# Fitting a helical minibinder to an anti-sigma factor antagonist

The site on this anti-sigma factor antagonist from Peptococcus posed a mixed chemical problem. Leucine, isoleucine and valine side chains offered a nonpolar surface, but serines, lysines and acidic residues lay alongside them. A binder had to cover the greasy part without leaving polar groups buried and unpartnered.

Target sequence: MASYCVKNYDGYVEVILEGDITLEQSFDFKEDIKKRIQELHIYNVMVDLEKVSFIDSSGLGMLISFYKEINEKQGQIVFFNVQEYVRKLLKLVNLDKIFSVLPDRPAALSALKETE

Starting binder, 72 residues: QSLPEIVRKKRRLRRIIDKAVRKVYLGENDEDGEGGLSVEEMSPEERIAYWFEFADLQDEYDEVMKELRALQ

All structures and outcomes here were computed, and none was tested in the laboratory.

The binder's first helix initially reached the target through Arg14, Val21 and Tyr25, while its second supplied most of the interface. A script chose the substitutions, and each mutant was built on and compared with the best design so far. Below, substituted residues belong to the binder and the partners they touched belong to the target.

## 1. I17F, G33D, R47I

Ile17 in helix 1 and Gly33 in the loop had no steady target contact, while Arg47 in helix 2 hydrogen-bonded to Asn94. The mutant was a better predicted binder and became the best design so far. In a shifted pose, Phe17 lay against the target's Asp56, Ser57, Leu60 and Leu89, Ile47 met Asn94 and Ile98, and Asp33 stayed clear. Added nonpolar contact probably helped, though no substitution could be credited alone.

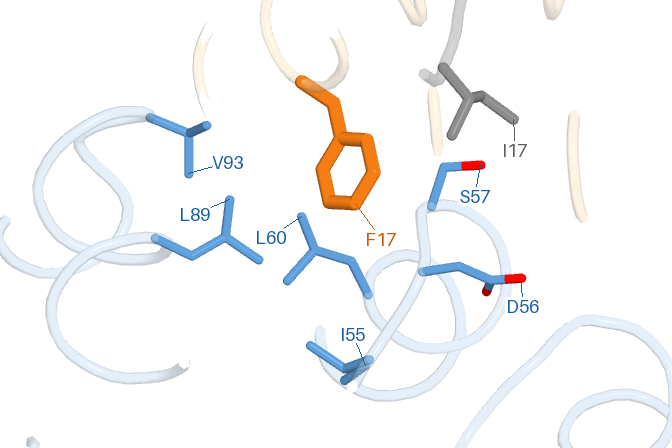
I17F near target Ser57, Leu60 and Leu89, with the old side chain gray and overlaid on the new pose, the new one orange and target residues blue. Dashes in these pictures mark polar contacts in a single prediction; a bond that most other predictions lack is treated as absent in the text.

## 2. F17W, F52Y, D56F

Phe17 touched the patch around Leu60, Phe52 rested on Ile64, Tyr67 and Lys68, and Asp56 formed a salt bridge with Lys68. Predicted binding was reduced. No reliable pose emerged, so crowding by larger rings and loss of the charge pair were only possible explanations.

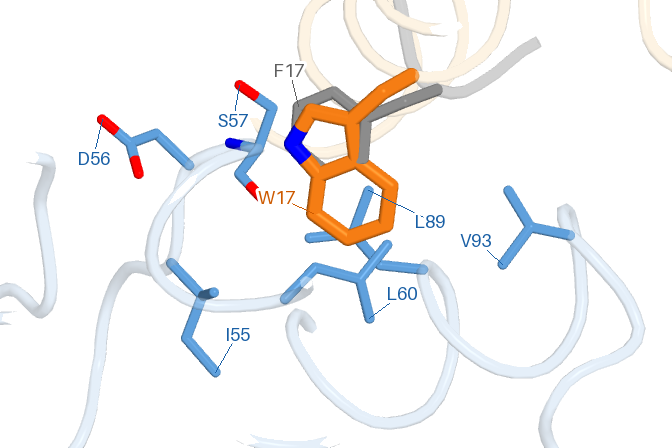
F17W near target Ser57, Leu60 and Leu89.

## 3. E40A, W51L, Y61F

Glu40 in the loop grazed Asn94, and Tyr61 touched Leu23. Trp51 covered Ile64, Val93 and Leu95 and hydrogen-bonded to the Val93 backbone. Together the substitutions were predicted to be harmful, and the binder's placement became uncertain. Leucine lacks tryptophan's broad ring and its NH donor, making W51L a plausible cause.

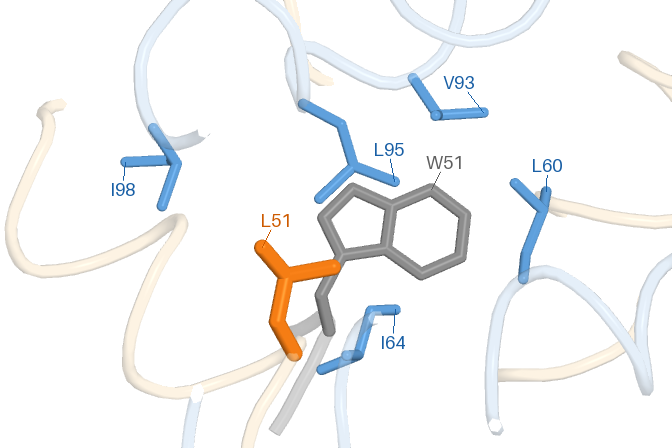
W51L among target Leu60, Ile64, Val93 and Leu95.

## 4. D56P, D62L

Both aspartates in helix 2 formed salt bridges, Asp56 with Lys68 and Asp62 with Lys30, and Asp62 also touched Phe27. This was a far poorer predicted binder, with no dependable pose. Neither replacement could pair with lysine, and proline may also have disrupted the helix.

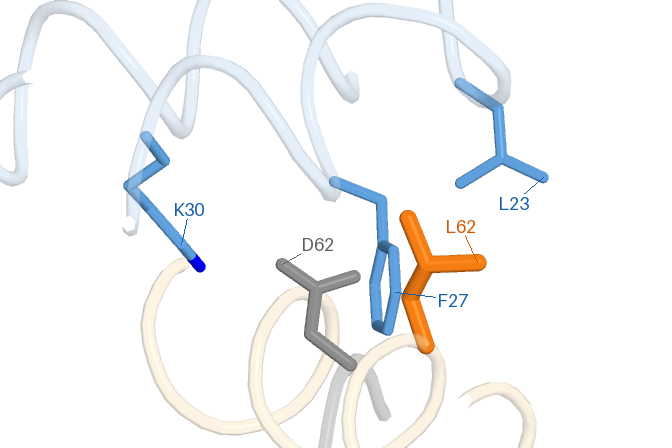
D62L overlaid on the earlier pose, near target Leu23, Phe27 and Lys30.

## 5. F17T, F54T, R69M

Phe17 lay by Leu60 and Leu89, the binder's Phe54 covered Ser57 and Gly61, and Arg69 touched Phe27 while pairing with Asp28. Predicted binding was greatly reduced, and the complex could not be modelled confidently. Losing two rings and a charge probably cost contact, and threonine is also a poor helix former.

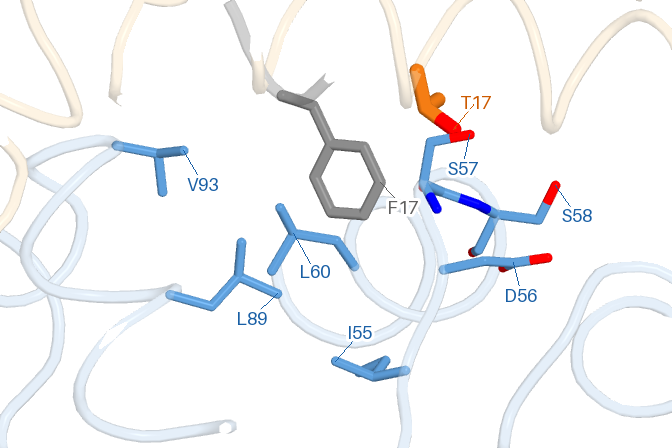
F17T overlaid on the earlier pose, near target Ser57, Leu60 and Leu89.

## 6. Y25F

Tyr25 in helix 1 rested against the target's Phe54 and Tyr85. Removing its hydroxyl was predicted to be harmful and left the pose in doubt. The contacts did not explain this directly, although the hydroxyl may have mattered: in the starting design, Tyr25 had hydrogen-bonded to Tyr85 and the Ile55 backbone.

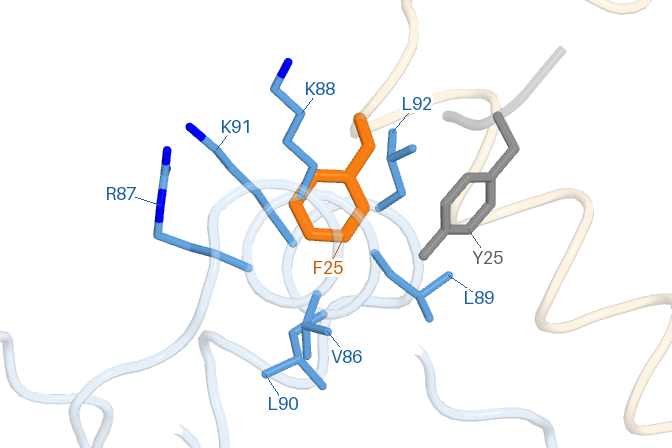
Y25F overlaid on the earlier pose, near target Lys88, Leu89 and Leu92.

## 7. I47R, W51L

Ile47 touched Asn94 and Ile98, and Trp51, one turn along, covered Ile64, Val93 and Leu95. The pair made a much poorer predicted binder that lacked a trustworthy pose. The drop exceeded that of mutant 3, which also carried W51L, hinting that isoleucine suited this nonpolar edge better than arginine. The other substitutions in mutant 3 blurred the comparison.

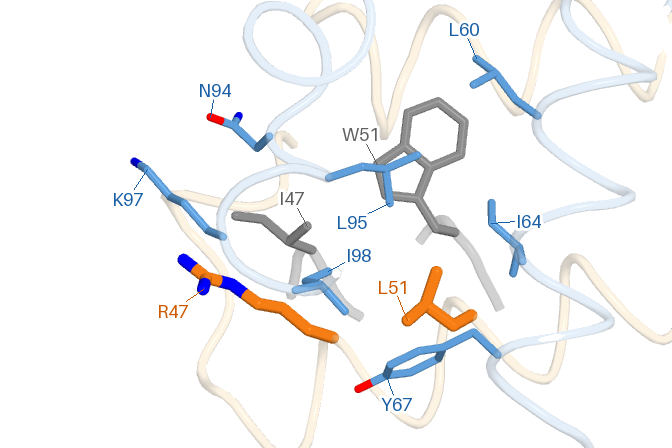
W51L and I47R near target Ile64, Asn94, Leu95 and Ile98.

## 8. I48L, Y61L

In helix 2, Ile48 contacted Ile98 and Tyr61 contacted Leu23. Predicted binding was reduced. Leu48 still reached Ile98, but Leu61 made no steady contact, and the binder's Gln58 stopped packing against Ser58. Shorter reach at position 61 may have been the larger cost.

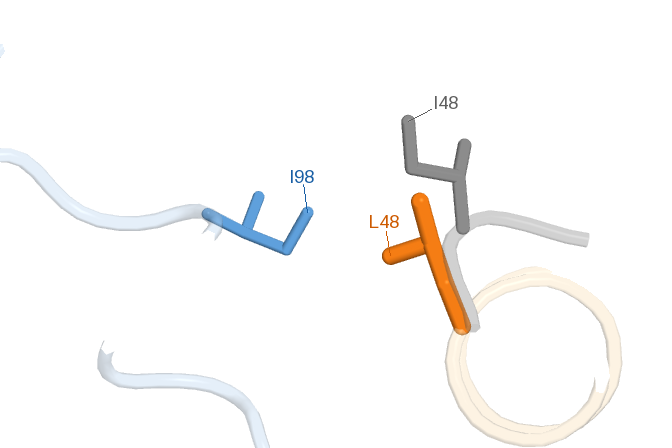
I48L beside target Ile98.

## 9. F52Y, A55L, Q58F

Phe52 lay on Ile64, Tyr67 and Lys68, Ala55 touched Ile64, and Gln58 hydrogen-bonded to Ser58. The combination was predicted to be harmful, and no clear binding arrangement remained. Leucine may have crowded the space beside Ile64, and phenylalanine could not replace the glutamine's hydrogen bond.

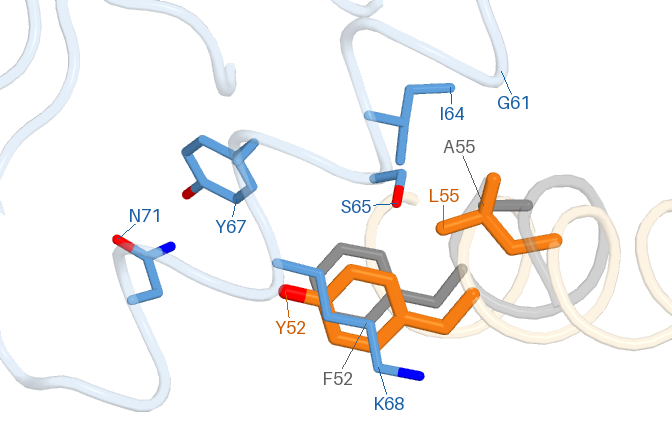
F52Y and A55L near target Gly61, Ile64, Tyr67 and Lys68.

## 10. A55G

The methyl group of Ala55 sat against Ile64. Without it, the mutant was a poorer predicted binder with an uncertain pose. Glycine probably both removed a small, close contact and loosened helix 2.

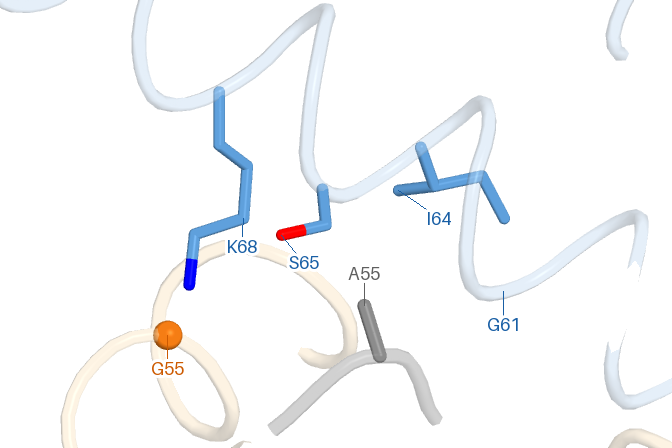
A55G overlaid on the earlier pose, near target Gly61, Ile64 and Ser65.

## 11. A20L

Ala20 in helix 1 touched Leu92. Enlarging it reduced predicted binding, and the binder could no longer be placed reliably. Although leucine matched its partner's chemistry, there may have been too little room for it.

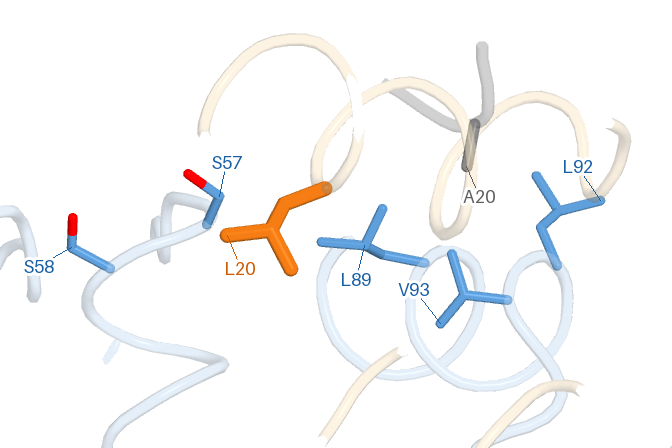
A20L overlaid on the earlier pose, near target Leu89, Leu92 and Val93.

## 12. F17V, I48F, F52W

Phe17 touched the target's Asp56, Ser57, Leu60 and Leu89, Ile48 met Ile98, and Phe52 lay on Ile64, Tyr67 and Lys68. The set was predicted to be harmful. Val17 kept only Ser57, Phe48 merely brushed Tyr67 and Ile98, and Trp52 contacted Lys68 and Glu72. Lost nonpolar packing apparently outweighed new contacts from the binder's Arg14 and Val21.

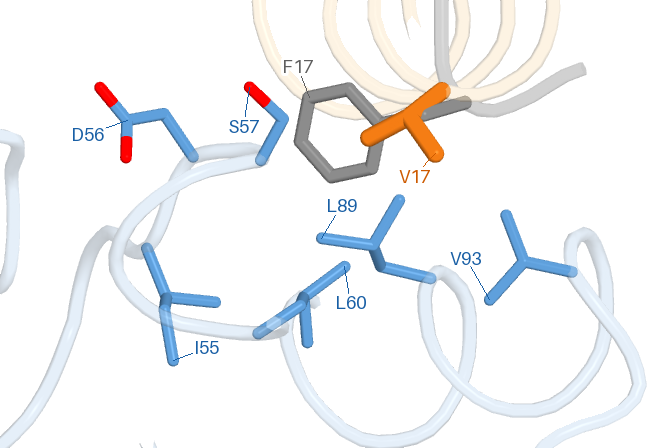
F17V near target Ser57, Leu60 and Leu89.

## 13. L37E, V64I

Neither Leu37 in the loop nor Val64 in helix 2 had a steady target contact. Predicted binding was improved, and this mutant became the best design so far. The new residues also stayed off the target. Elsewhere, the binder's Val21 gained target Phe54 and Leu89 and its Val24 gained Leu89, while its Phe17 lost Asp56 and Leu60. Helix 1 seemed to have been reseated indirectly, by a route the contacts did not reveal.

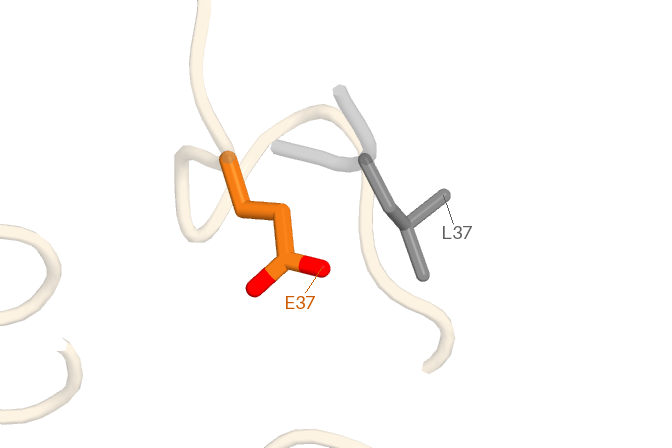
L37E with the old binder overlaid on the new pose and no target residue close enough to draw.

## 14. D56K

The binder's Asp56 formed a salt bridge with Lys68. Reversing its charge gave a poorer predicted binder. Lys56 hardly touched Lys68, and a new contact between binder Val24 and target Leu92 did not compensate. The likely cause was the exchange of an attractive charge pair for a repulsive one.

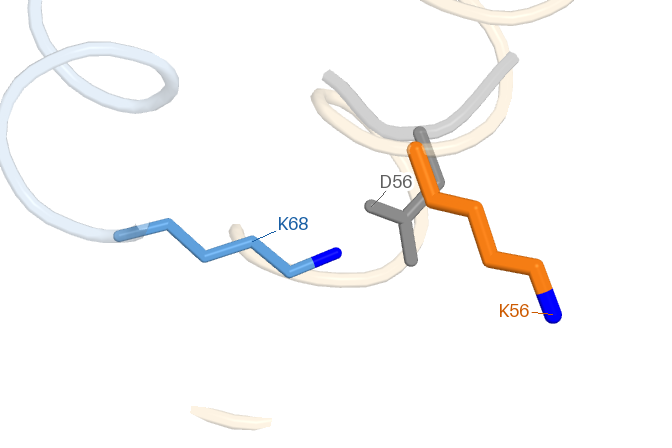
D56K beside target Lys68.

## 15. Y25M

Tyr25 now hydrogen-bonded to the Ser53 backbone as well as touching the target's Phe54 and Tyr85. Methionine here was predicted to be harmful. It retained only Tyr85, while target Leu92 traded binder Ala20 for Val24. Taken with Y25F, this suggested that the site favored a ring tipped with a hydroxyl.

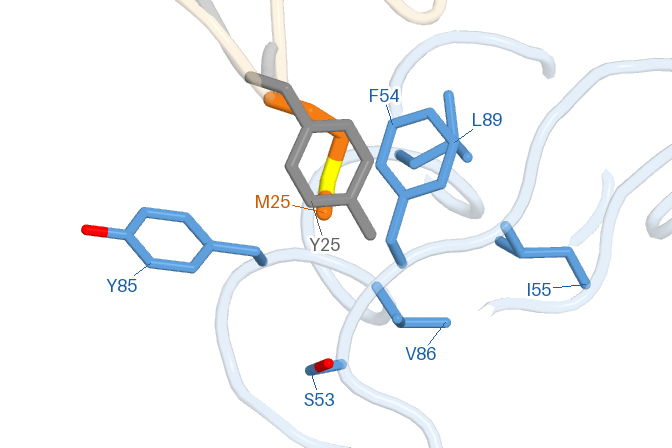
Y25M near target Ser53, Phe54 and Tyr85.

## 16. Y25L, P44I, D62L

Tyr25 engaged the target's Ser53, Phe54 and Tyr85, and Pro44 grazed Asn94. Asp62 touched Phe27 and paired with Lys30, though it lay near the like-charged Glu31. Predicted binding was sharply reduced, with no credible pose. Losing both a hydrogen bond and a salt bridge may have outweighed any relief of repulsion.

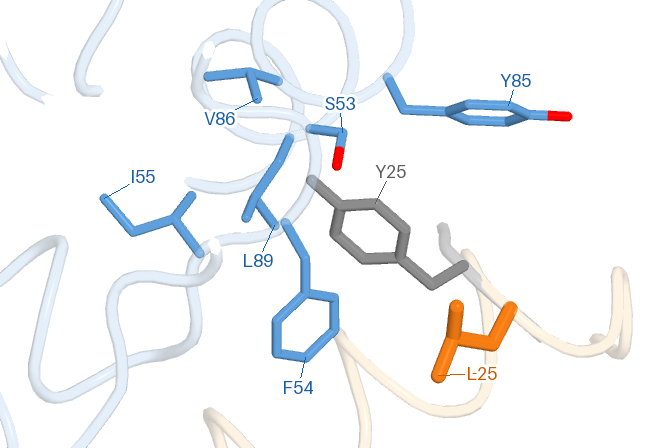
Y25L overlaid on the earlier pose, near target Ser53, Phe54 and Tyr85.

## 17. V24I, D56Q, D59Y

Val24 fitted against Tyr85, Lys88 and Leu89, and Asp56 paired with Lys68. Asp59 bridged Lys30 and Lys34 and hydrogen-bonded to Ser65. The mutant was a far poorer predicted binder whose position was unresolved. Removing two acids that faced lysines was the likeliest reason, though crowding by Ile24 was also possible.

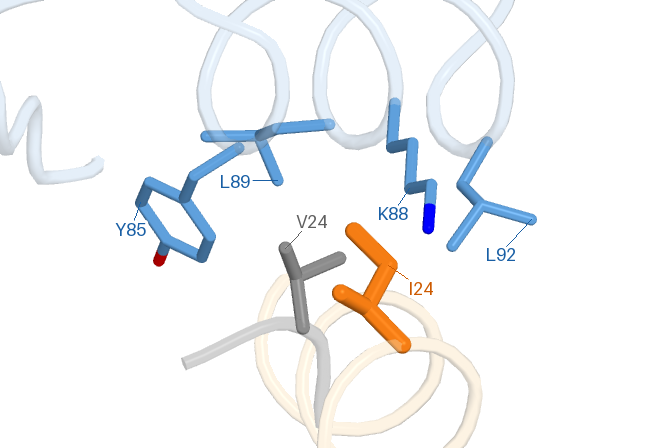
V24I near target Tyr85, Lys88, Leu89 and Leu92.

## 18. K10L

Lys10 in helix 1 had no steady target contact. The substitution was predicted to be very helpful and was kept. Leu10 also stayed off the target, but the binder's Asp18 and Gln58 gained hydrogen bonds to the backbones of Ser57 and Ser58, respectively, and its Pro44 reached Lys97. Leucine may have steadied the binder's fold, although the contacts alone did not establish why the gain was so large.

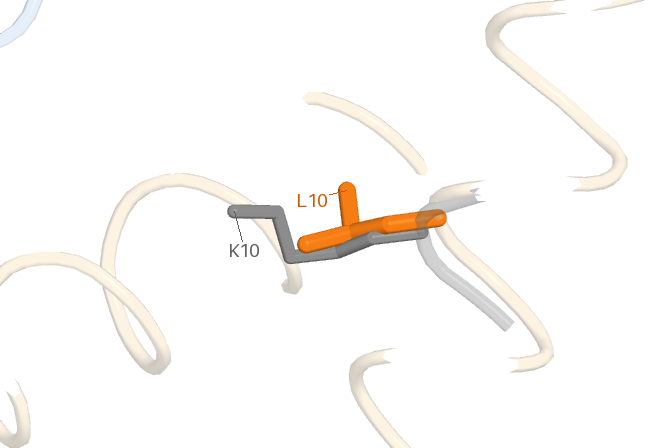
K10L, with no target residue close enough to draw.

## The final design

Mutant 18 was the best overall, a far better predicted binder than the starting design, with a confidently modelled interface. It carried K10L, I17F, G33D, L37E, R47I and V64I.

Final sequence: QSLPEIVRKLRRLRRIFDKAVRKVYLGENDEDDEGGESVEEMSPEEIIAYWFEFADLQDEYDEIMKELRALQ

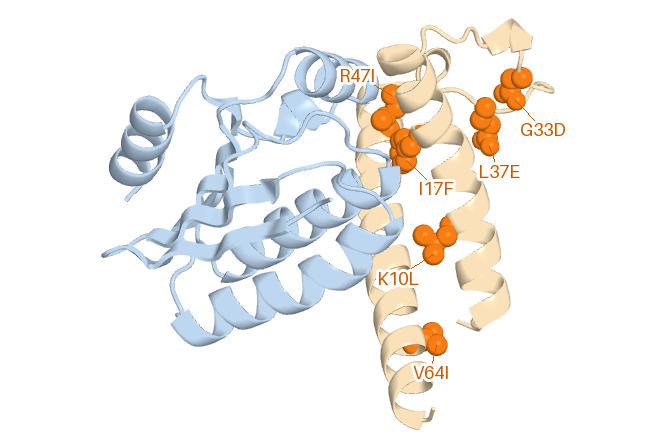
The whole final complex, with the target pale blue, the binder pale orange and the side chains that differ from the start as orange spheres.

## What the predictions favored

The predictions favored a nonpolar core on binder helix 2. Trp51 covered the target's Leu60, Ile64, Val93 and Leu95 while hydrogen-bonding to its backbone, flanked by the binder's Ile47, Ile48, Phe52 and Phe54. Most evidence for these positions came from combined substitutions. On helix 1, the predictions favored tyrosine at position 25, with Val21 and Val24 against target Leu89. Alanine suited binder positions 20 and 55. Phe17 arrived with an early gain but was not among the final contacts.

Around this core, the favored designs kept binder Asp56, Asp59 and Asp62 opposite target Lys68, Lys30 and Lys34, and binder Gln58 hydrogen-bonded to target Ser58. The predictions argued against removing those acids, shrinking the aromatic residues, adding bulk at close contacts, or putting glycine or proline in the middle of helix 2. They also favored some substitutions away from the interface, most clearly leucine at binder position 10, which may have helped present the contacting side chains.